Side-chain changes in a minibinder against a DUF4286 domain-containing protein

The target is a DUF4286 domain-containing protein from Bacteroidales.

Target sequence: MIVYNTTFHAHNDAVERFLEWLRAEYIPKATVDGRLSEPRLTLVLNAEESDGRNYSLQFRASDVDTLRAWYEEVGDDLVEEMAKRFGHQVAGFSTLLEEVDL

Starting binder sequence: KRRILLYQFFFYDDDDGSLKKVYVYQDEDGKNITVIVKDKDGNDVDDDTTKQALKKMKKVPDIPKFIIELLKQ

The two are predicted to dock like this:
């Protein structure tokens, strides 16, 4: 299983509106076709002072090819919509992680 | 067989208002990392836009520093 992690930096004055949009639009649209599942949103706890907050949003996908197809078909449009809605108030950093059995 | 996308960073350009993306790829041989900055249409960006990307990436603490160093080159 693959975990798709995006860490978002959202400026303090946009945080509440950004989280509402993630819950109402981003997450439902990202998961509607079932290629991404099990959304997990967490606040990144760090000591570094900043004009915003960092939030990690994770999804699970079956494999890298599925995630790549989703990104090309759905993900790019969602990121573009996010940028248009929030402008420079939000930026994101995405990584791919592979689950390791415990 | 293919380049593997390891990381992606997006931001909104202060100068022209458009979406910009930083892509970090690993070559199939696993030895080379390529960092590419593109606009929303897939075109290359100028040095000033690359400097803006660096400034904005520093606000996200989870970004590996080697990516920052590669962009400076």
């Amino acid at each position: 299983m693959i975990v798709y992690n995006t860490t978002f930096h959202a400026h303090n004055d946009a945080v509440e509106r950004f989280l509402e949009w993630l819950r109402a639009e981003y997450i439902p649209k990202a998961t509607v076709d079932g290629r991404l599942s099990e959304p997990r949103l967490t606040l990144v706890l760090n000591a570094e002072e900043s004009d915003g907050r960092n939030y990690s949003l994770q999804f699970r996908a079956s494999d890298v090819d599925t995630l790549r197809a989703w990104y090309e078909e759905v993900g790019d449009d969602l990121v573009e919509e996010m940028a248009k809605r929030f402008g420079h108030q939000v930026a994101g950093f995405s990584t791919l992680l592979e689950e390791v059995d415990l | 067989k293919r380049r593997i996308l390891l990381y992606q960073f997006f931001f909104y350009d202060d100068d022209d208002g458009s979406l910009k993306k930083v892509y970090v790829y690993q070559d199939e041989d696993g030895k080379n990392i390529t960092v590419i900055v593109k606009d929303k249409d897939g075109n290359d960006v100028d040095d000033d836009t690359t400097k803006q990307a660096l400034k904005k990436m520093k606000k996200v603490p989870d970004i590996p520093k080697f990516i920052i160093e590669l962009l400076k080159q």

All structures and binding effects here are computed predictions, and experiments might show otherwise.

1. Binder Tyr7 to Leu and Lys59 to Met together give a predicted loss against the starting design, which remains the current lead. Originally, Tyr7 lies against target Phe93 and Thr95, while Lys59 contacts target His9 and forms a salt bridge with Asp51. The altered binder cannot be placed reliably. Removing either the aromatic ring or the positive charge could be responsible.

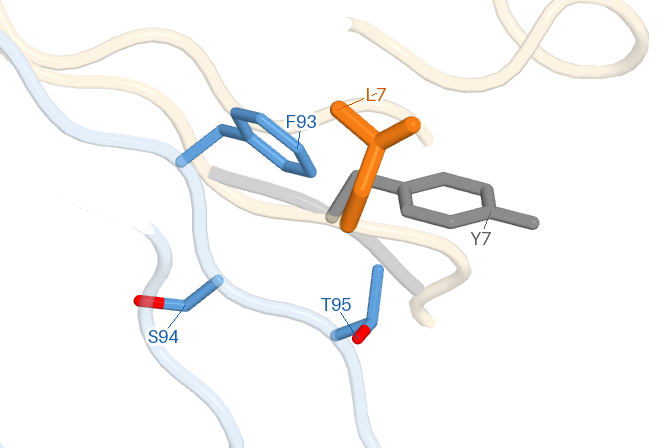
Binder Tyr7 to Leu, with the old side chain in gray, the new one in orange, and target Phe93, Ser94 and Thr95 in blue. Each close-up shows one of several predicted models, with close polar atoms joined by dashes; the text counts only contacts that most of the models share.

2. Binder Gln8 to Asn is disfavored by the calculation. Gln8, in the first strand, pairs its backbone with target Ser94 and both touches and hydrogen-bonds to target Tyr71. Asn keeps the amide on a shorter arm, possibly leaving a polar group without a partner, but no dependable binding geometry emerges to confirm this.

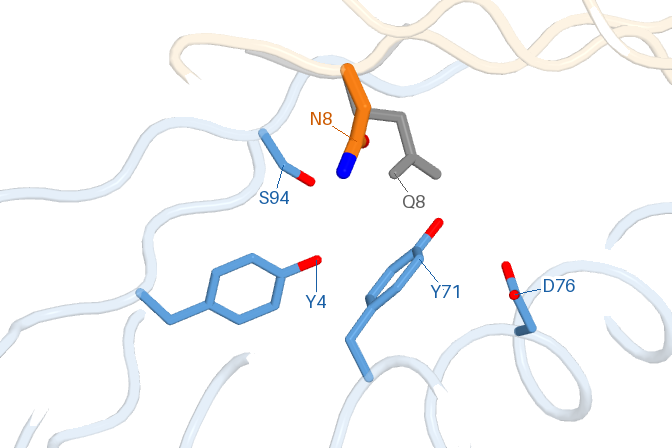
Binder Gln8 to Asn, with target Tyr4, Tyr71, Asp76 and Ser94.

3. Changing binder Phe9 to Ile leaves predicted affinity about the same, and the current lead stands. Phe9 spans target Ala91, Gly92 and Phe93, whereas Ile reaches only Phe93. Elsewhere, binder Leu5, Gln8 and Phe10 gain contacts with target Leu96, Tyr4 and Thr6, respectively, while binder Lys21, Val60 and Ile67 give up interactions. These shifts may roughly cancel.

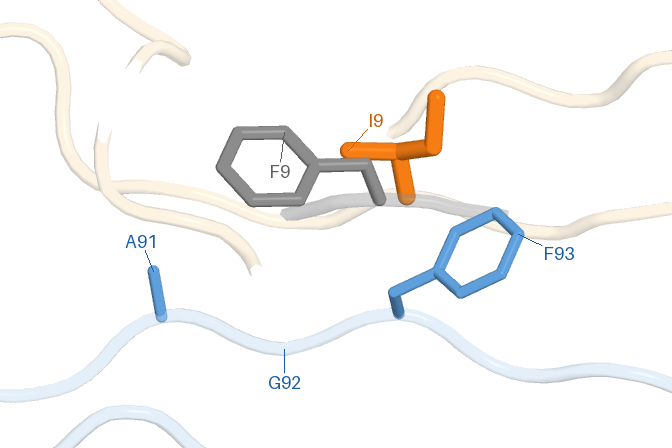
Binder Phe9 to Ile, beside target Ala91, Gly92 and Phe93.

4. With binder Tyr7 to Phe, Asp14 to Asn and Lys59 to His, the modelled interface deteriorates. Phe retains the ring that meets target Phe93 and Thr95, and loop residue Asp14 only grazes target His88. His is shorter than Lys and mostly neutral, so loss of the salt bridge to target Asp51 is a plausible cause. However, the new placement is uncertain and no change is isolated.

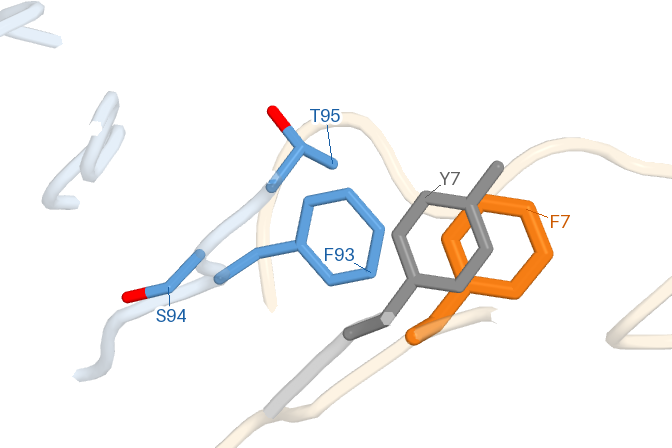
Binder Tyr7 to Phe, near target Phe93, Ser94 and Thr95.

5. Predicted affinity decreases when binder Phe10 is changed to Asn. Phe10 sits among target Phe8, Val79, Met82, Ala91 and Gly92, and its backbone hydrogen-bonds to that of Gly92. The Asn design finds no convincing fit. A small polar amide is probably a poor substitute for a ring covering this largely nonpolar patch between target helix and sheet.

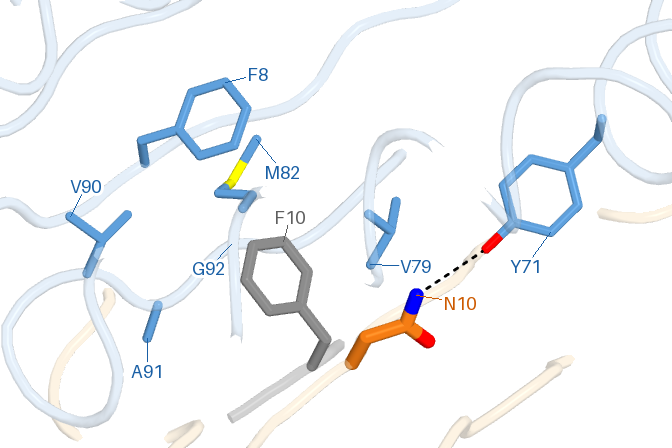
Binder Phe10 to Asn, among target Phe8, Val79, Met82, Ala91 and Gly92.

6. The combination of binder Tyr7 to Asn, Lys21 to Glu and Pro64 to Ala produces a predicted loss. In the current lead, Tyr7 and Pro64 both rest on target Phe93, and Lys21 hydrogen-bonds to target Tyr71 and pairs with Asp76. Reduced cover for Phe93 and an acid near Asp76 could each contribute, although the new complex is too uncertain to show its contacts.

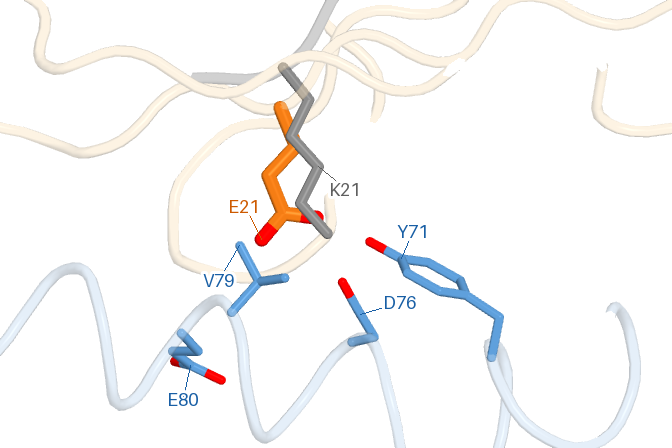
Binder Lys21 to Glu, with target Tyr71, Asp76, Val79 and Glu80.

7. Binder Arg2 to Trp with Gln8 to Tyr is disfavored by the calculation. Arg2 has no persistent target contact, whereas Gln8 lies where the binder strand pairs with target Ser94. A bulky ring might crowd target Tyr71, but the binding arrangement is unresolved and an effect of Trp2 cannot be excluded.

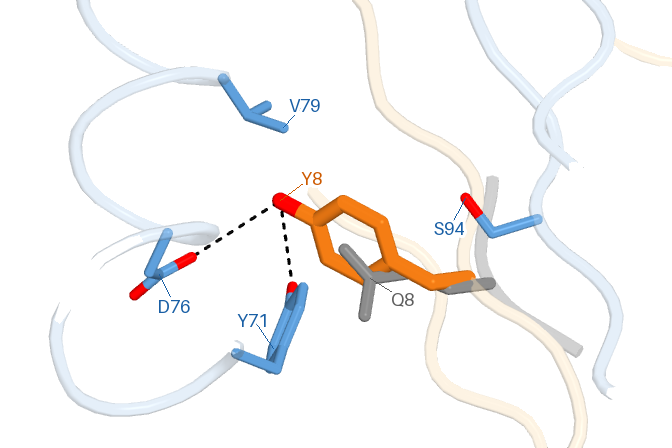
Binder Gln8 to Tyr, with target Tyr71, Asp76, Val79 and Ser94.

8. Binder Ile36 to Val gives a predicted gain, and this design becomes the current lead. Neither residue, in the third strand, makes lasting contact with the target. Binder Gln8 stops packing against target Tyr71 but keeps its hydrogen bond. The contacts do not explain the gain, which might reflect an adjustment within the binder's own fold.

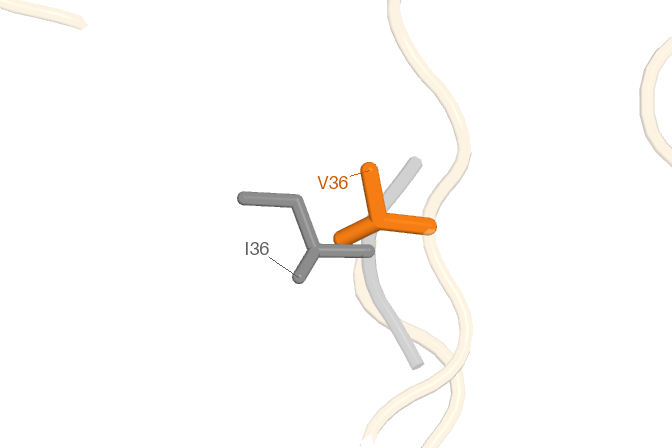
Binder Ile36 to Val, with no target residue near enough to be drawn.

9. When binder Tyr12 is changed to Leu, the modelled interface deteriorates. In the current lead, this first-strand Tyr touches target Ala83 and Gly87 and hydrogen-bonds to the backbone of Val79. Leu preserves the packing but cannot supply that side-chain bond, and binder Gln8 settles against target Tyr71 again. The cost may come from surrendering the bond without finding a new partner for position 12.

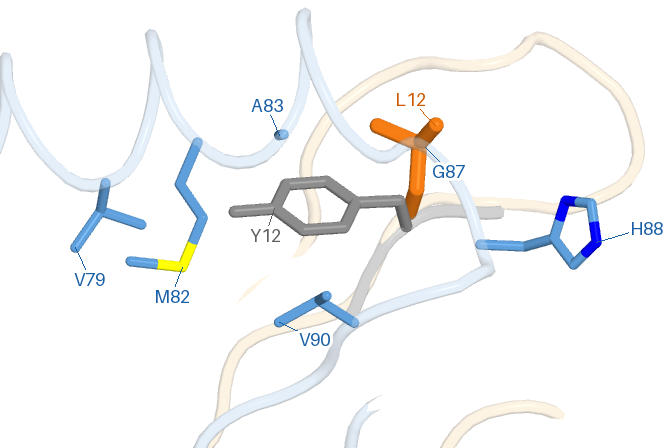
Binder Tyr12 to Leu, near target Val79, Ala83, Gly87 and His88.

10. Binder Phe9 to Leu and Pro61 to Val jointly decrease predicted affinity. Phe9 covers the target strand from Ala91 to Phe93, and Pro61, in a loop, leans on target Asn54. No trustworthy complex is obtained afterward. Poorer strand packing or a loop loosened by the removal of proline could each account for this.

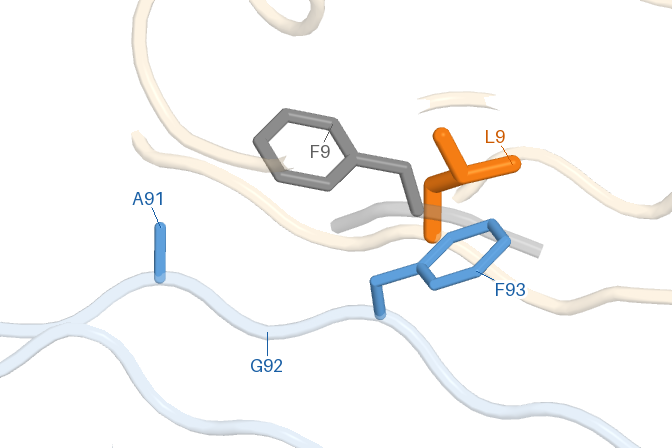
Binder Phe9 to Leu, with target Ala91, Gly92 and Phe93.

11. Made alone, binder Phe9 to Leu yields a predicted loss. The binder again lacks a well-defined placement, so the change at Pro61 is not needed for that effect. Because Ile is tolerated here in design 3, losing aromaticity is unlikely to be the whole explanation. Side-chain shape may matter, as may the weaker preference of Leu for strands.

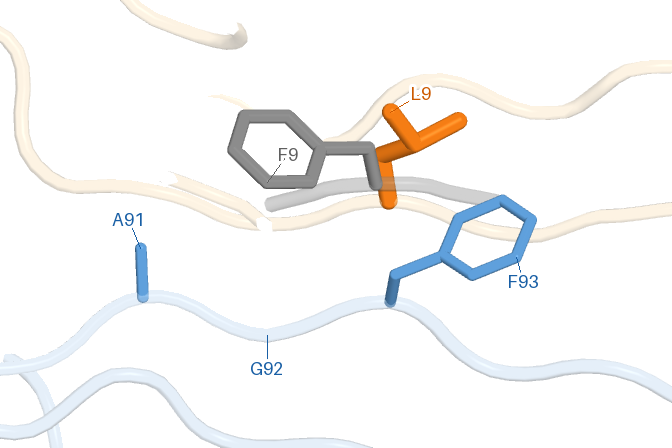
Binder Phe9 to Leu, alongside target Ala91, Gly92 and Phe93.

12. With binder Tyr12 changed to Val, predicted affinity increases greatly, and the change is carried forward alongside Val36. Val gives up the hydrogen bond to target Val79 but keeps Ala83 and Gly87 and adds His88. Binder Leu19 also regains its starting contacts with target Glu80 and Ala83. A compact, beta-branched residue suits a strand and may let this region seat more closely than either Tyr or Leu allows.

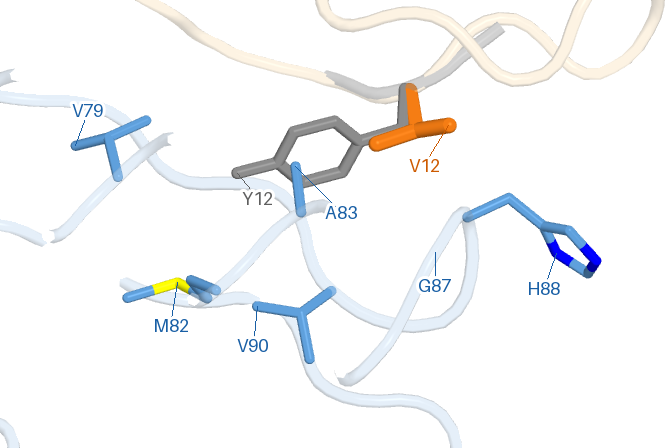
Binder Tyr12 to Val, near target Val79, Ala83, Gly87 and His88.

13. Binder Phe9 to Val is disfavored by the calculation. Val retains target Phe93 but leaves Ala91 and Gly92. Binder Lys21 and Asp62 lose hydrogen bonds to target Tyr71 and Thr7, respectively, and binder Pro61 parts from target Asn54. New contacts from binder Phe10 to target Thr6 and from Lys21 to target Glu80 apparently do not compensate. Val may simply be too small here, although the tolerated Ile belongs to a different background.

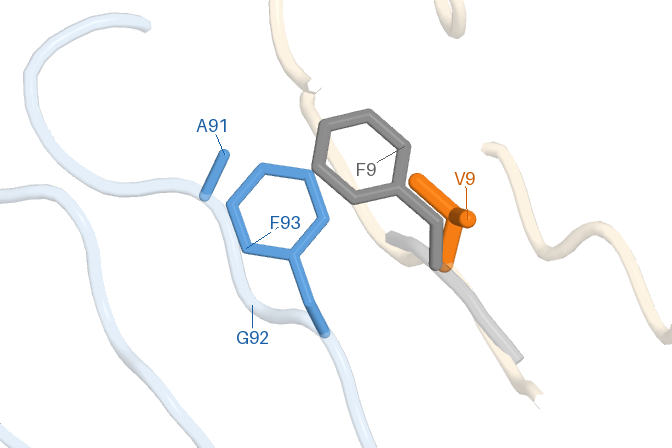
Binder Phe9 to Val, beside target Ala91, Gly92 and Phe93.

14. With binder Val60 to Ile and Ile63 to Val, the modelled interface improves, and both loop changes enter the current lead. Val60 touches only target Thr7, whereas Ile60 extends to His9, Gly92 and Phe93 as well. Position 63 stays against target Phe93 despite its smaller side chain. Fuller coverage of the target sheet by Ile60 is a reasonable explanation, though neither change is examined separately.

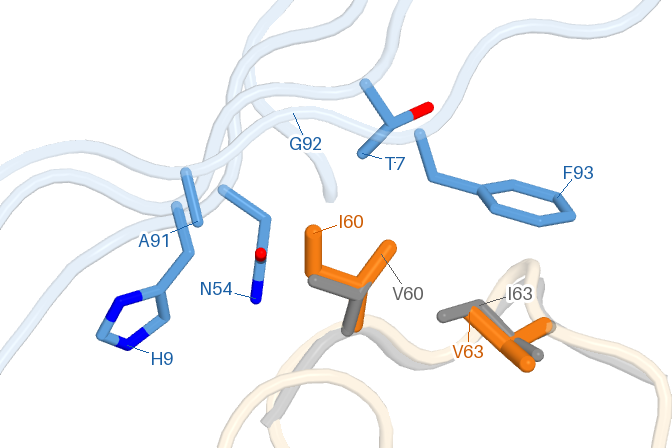
Binder Val60 to Ile and Ile63 to Val, with target Thr7, His9, Gly92 and Phe93.

15. Binder Val12 to Leu combined with Asp14 to Glu causes a large predicted loss. Leu12 keeps only target Gly87, losing Ala83 and His88, and binder Leu19 also loses Ala83. The longer Glu14 now lies against His88, which Asp only brushes. Together with design 9, this suggests that Leu fits poorly at position 12, but Glu14 may share responsibility.

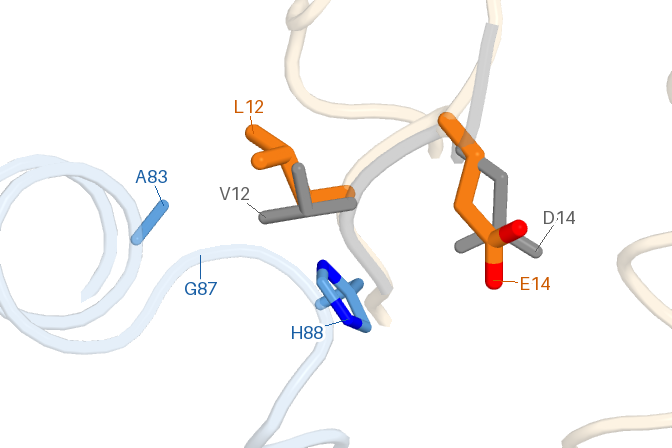
Binder Val12 to Leu and Asp14 to Glu, with target Ala83, Gly87 and His88.

16. A design combining binder Ile4 to Lys, Lys21 to Tyr and Lys65 to Asp is favored by the calculation and becomes the current lead. Position 21, in the second strand, exchanges its hydrogen bond to target Tyr71 and salt bridge with Asp76 for packing against Val79. This may extend the nonpolar contact around binder Phe10. Positions 4 and 65 have no stable target contact before or after, but could contribute through folding or overall charge.

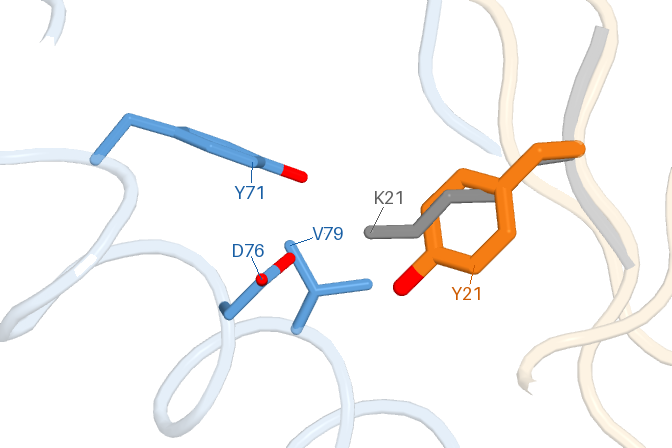
Binder Lys21 to Tyr, near target Tyr71, Asp76 and Val79.

17. Binder Gln8 to Leu leaves predicted affinity essentially unchanged and is not retained. Leu preserves the backbone pairing with target Ser94 and replaces the hydrogen bond to Tyr71 with packing. Binder Tyr21 meanwhile trades its contact with target Val79 for a hydrogen bond to Asp76. The amide therefore seems dispensable when Tyr71 is engaged another way, which the similarly sized but polar Asn may not manage.

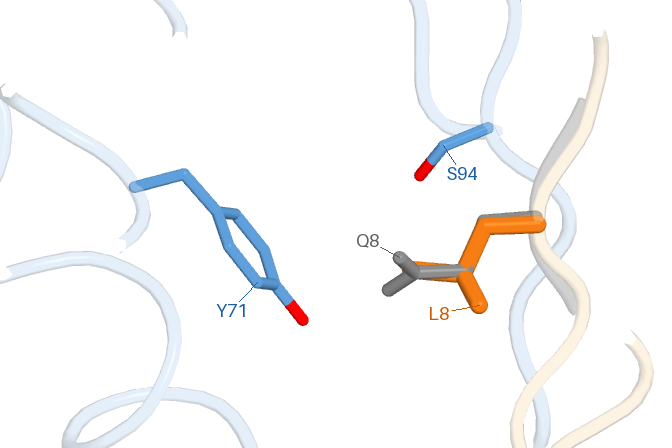
Binder Gln8 to Leu, beside target Tyr71 and Ser94.

The best design overall is design 16, a large predicted gain over the start. It carries Ile4 to Lys, Tyr12 to Val, Lys21 to Tyr, Ile36 to Val, Val60 to Ile, Ile63 to Val and Lys65 to Asp.

Final binder sequence: KRRKLLYQFFFVDDDDGSLKYVYVYQDEDGKNITVVVKDKDGNDVDDDTTKQALKKMKKIPDVPDFIIELLKQ

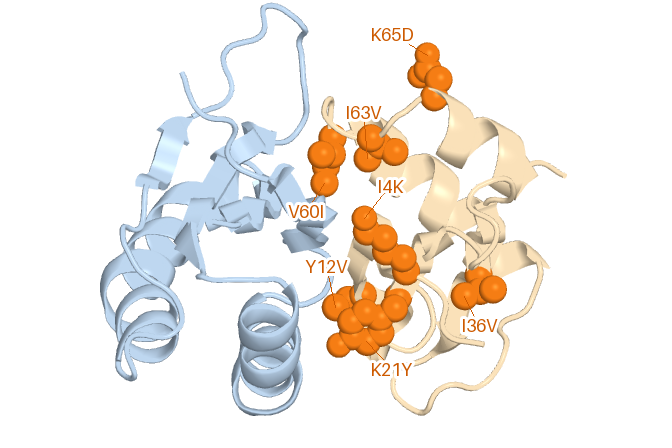
The whole final complex, with the target in pale blue, the binder in pale orange, and side chains that differ from the start as orange spheres.

The predictions favor a binder whose first strand pairs with target Ser94 and Gly92 through the backbones of positions 8 and 10. Along this strand, they favor Phe10 against the nonpolar patch of target Phe8, Val79 and Met82, and Phe9 across target Ala91 to Phe93, with Ile a tolerated alternative at position 9. Position 8 accepts Gln or Leu beside target Tyr71. The clearest single predicted gain comes from a compact Val12 against target Ala83, Gly87 and His88.

On either side of that strand, the favored design relies largely on packing. Binder Leu19 and Tyr21 meet the target helix at Val79, while binder Tyr7, Ile60, Val63, Pro64 and Ile67 surround target Phe93. Binder Lys59 keeps a salt bridge with target Asp51, and binder Asp62 a hydrogen bond to target Thr7. Support for Tyr7, Tyr21, Lys59 and Ile60 comes only from combined changes, whereas Val36 is favored on its own despite lying away from the interface.

The predictions argue against Asn at binder positions 8 or 10, Leu or Val at 9, and Leu at 12. Less certainly, they also discourage a bulky ring at 8, an acid at 21 near target Asp76, and removal of the positive charge at 59.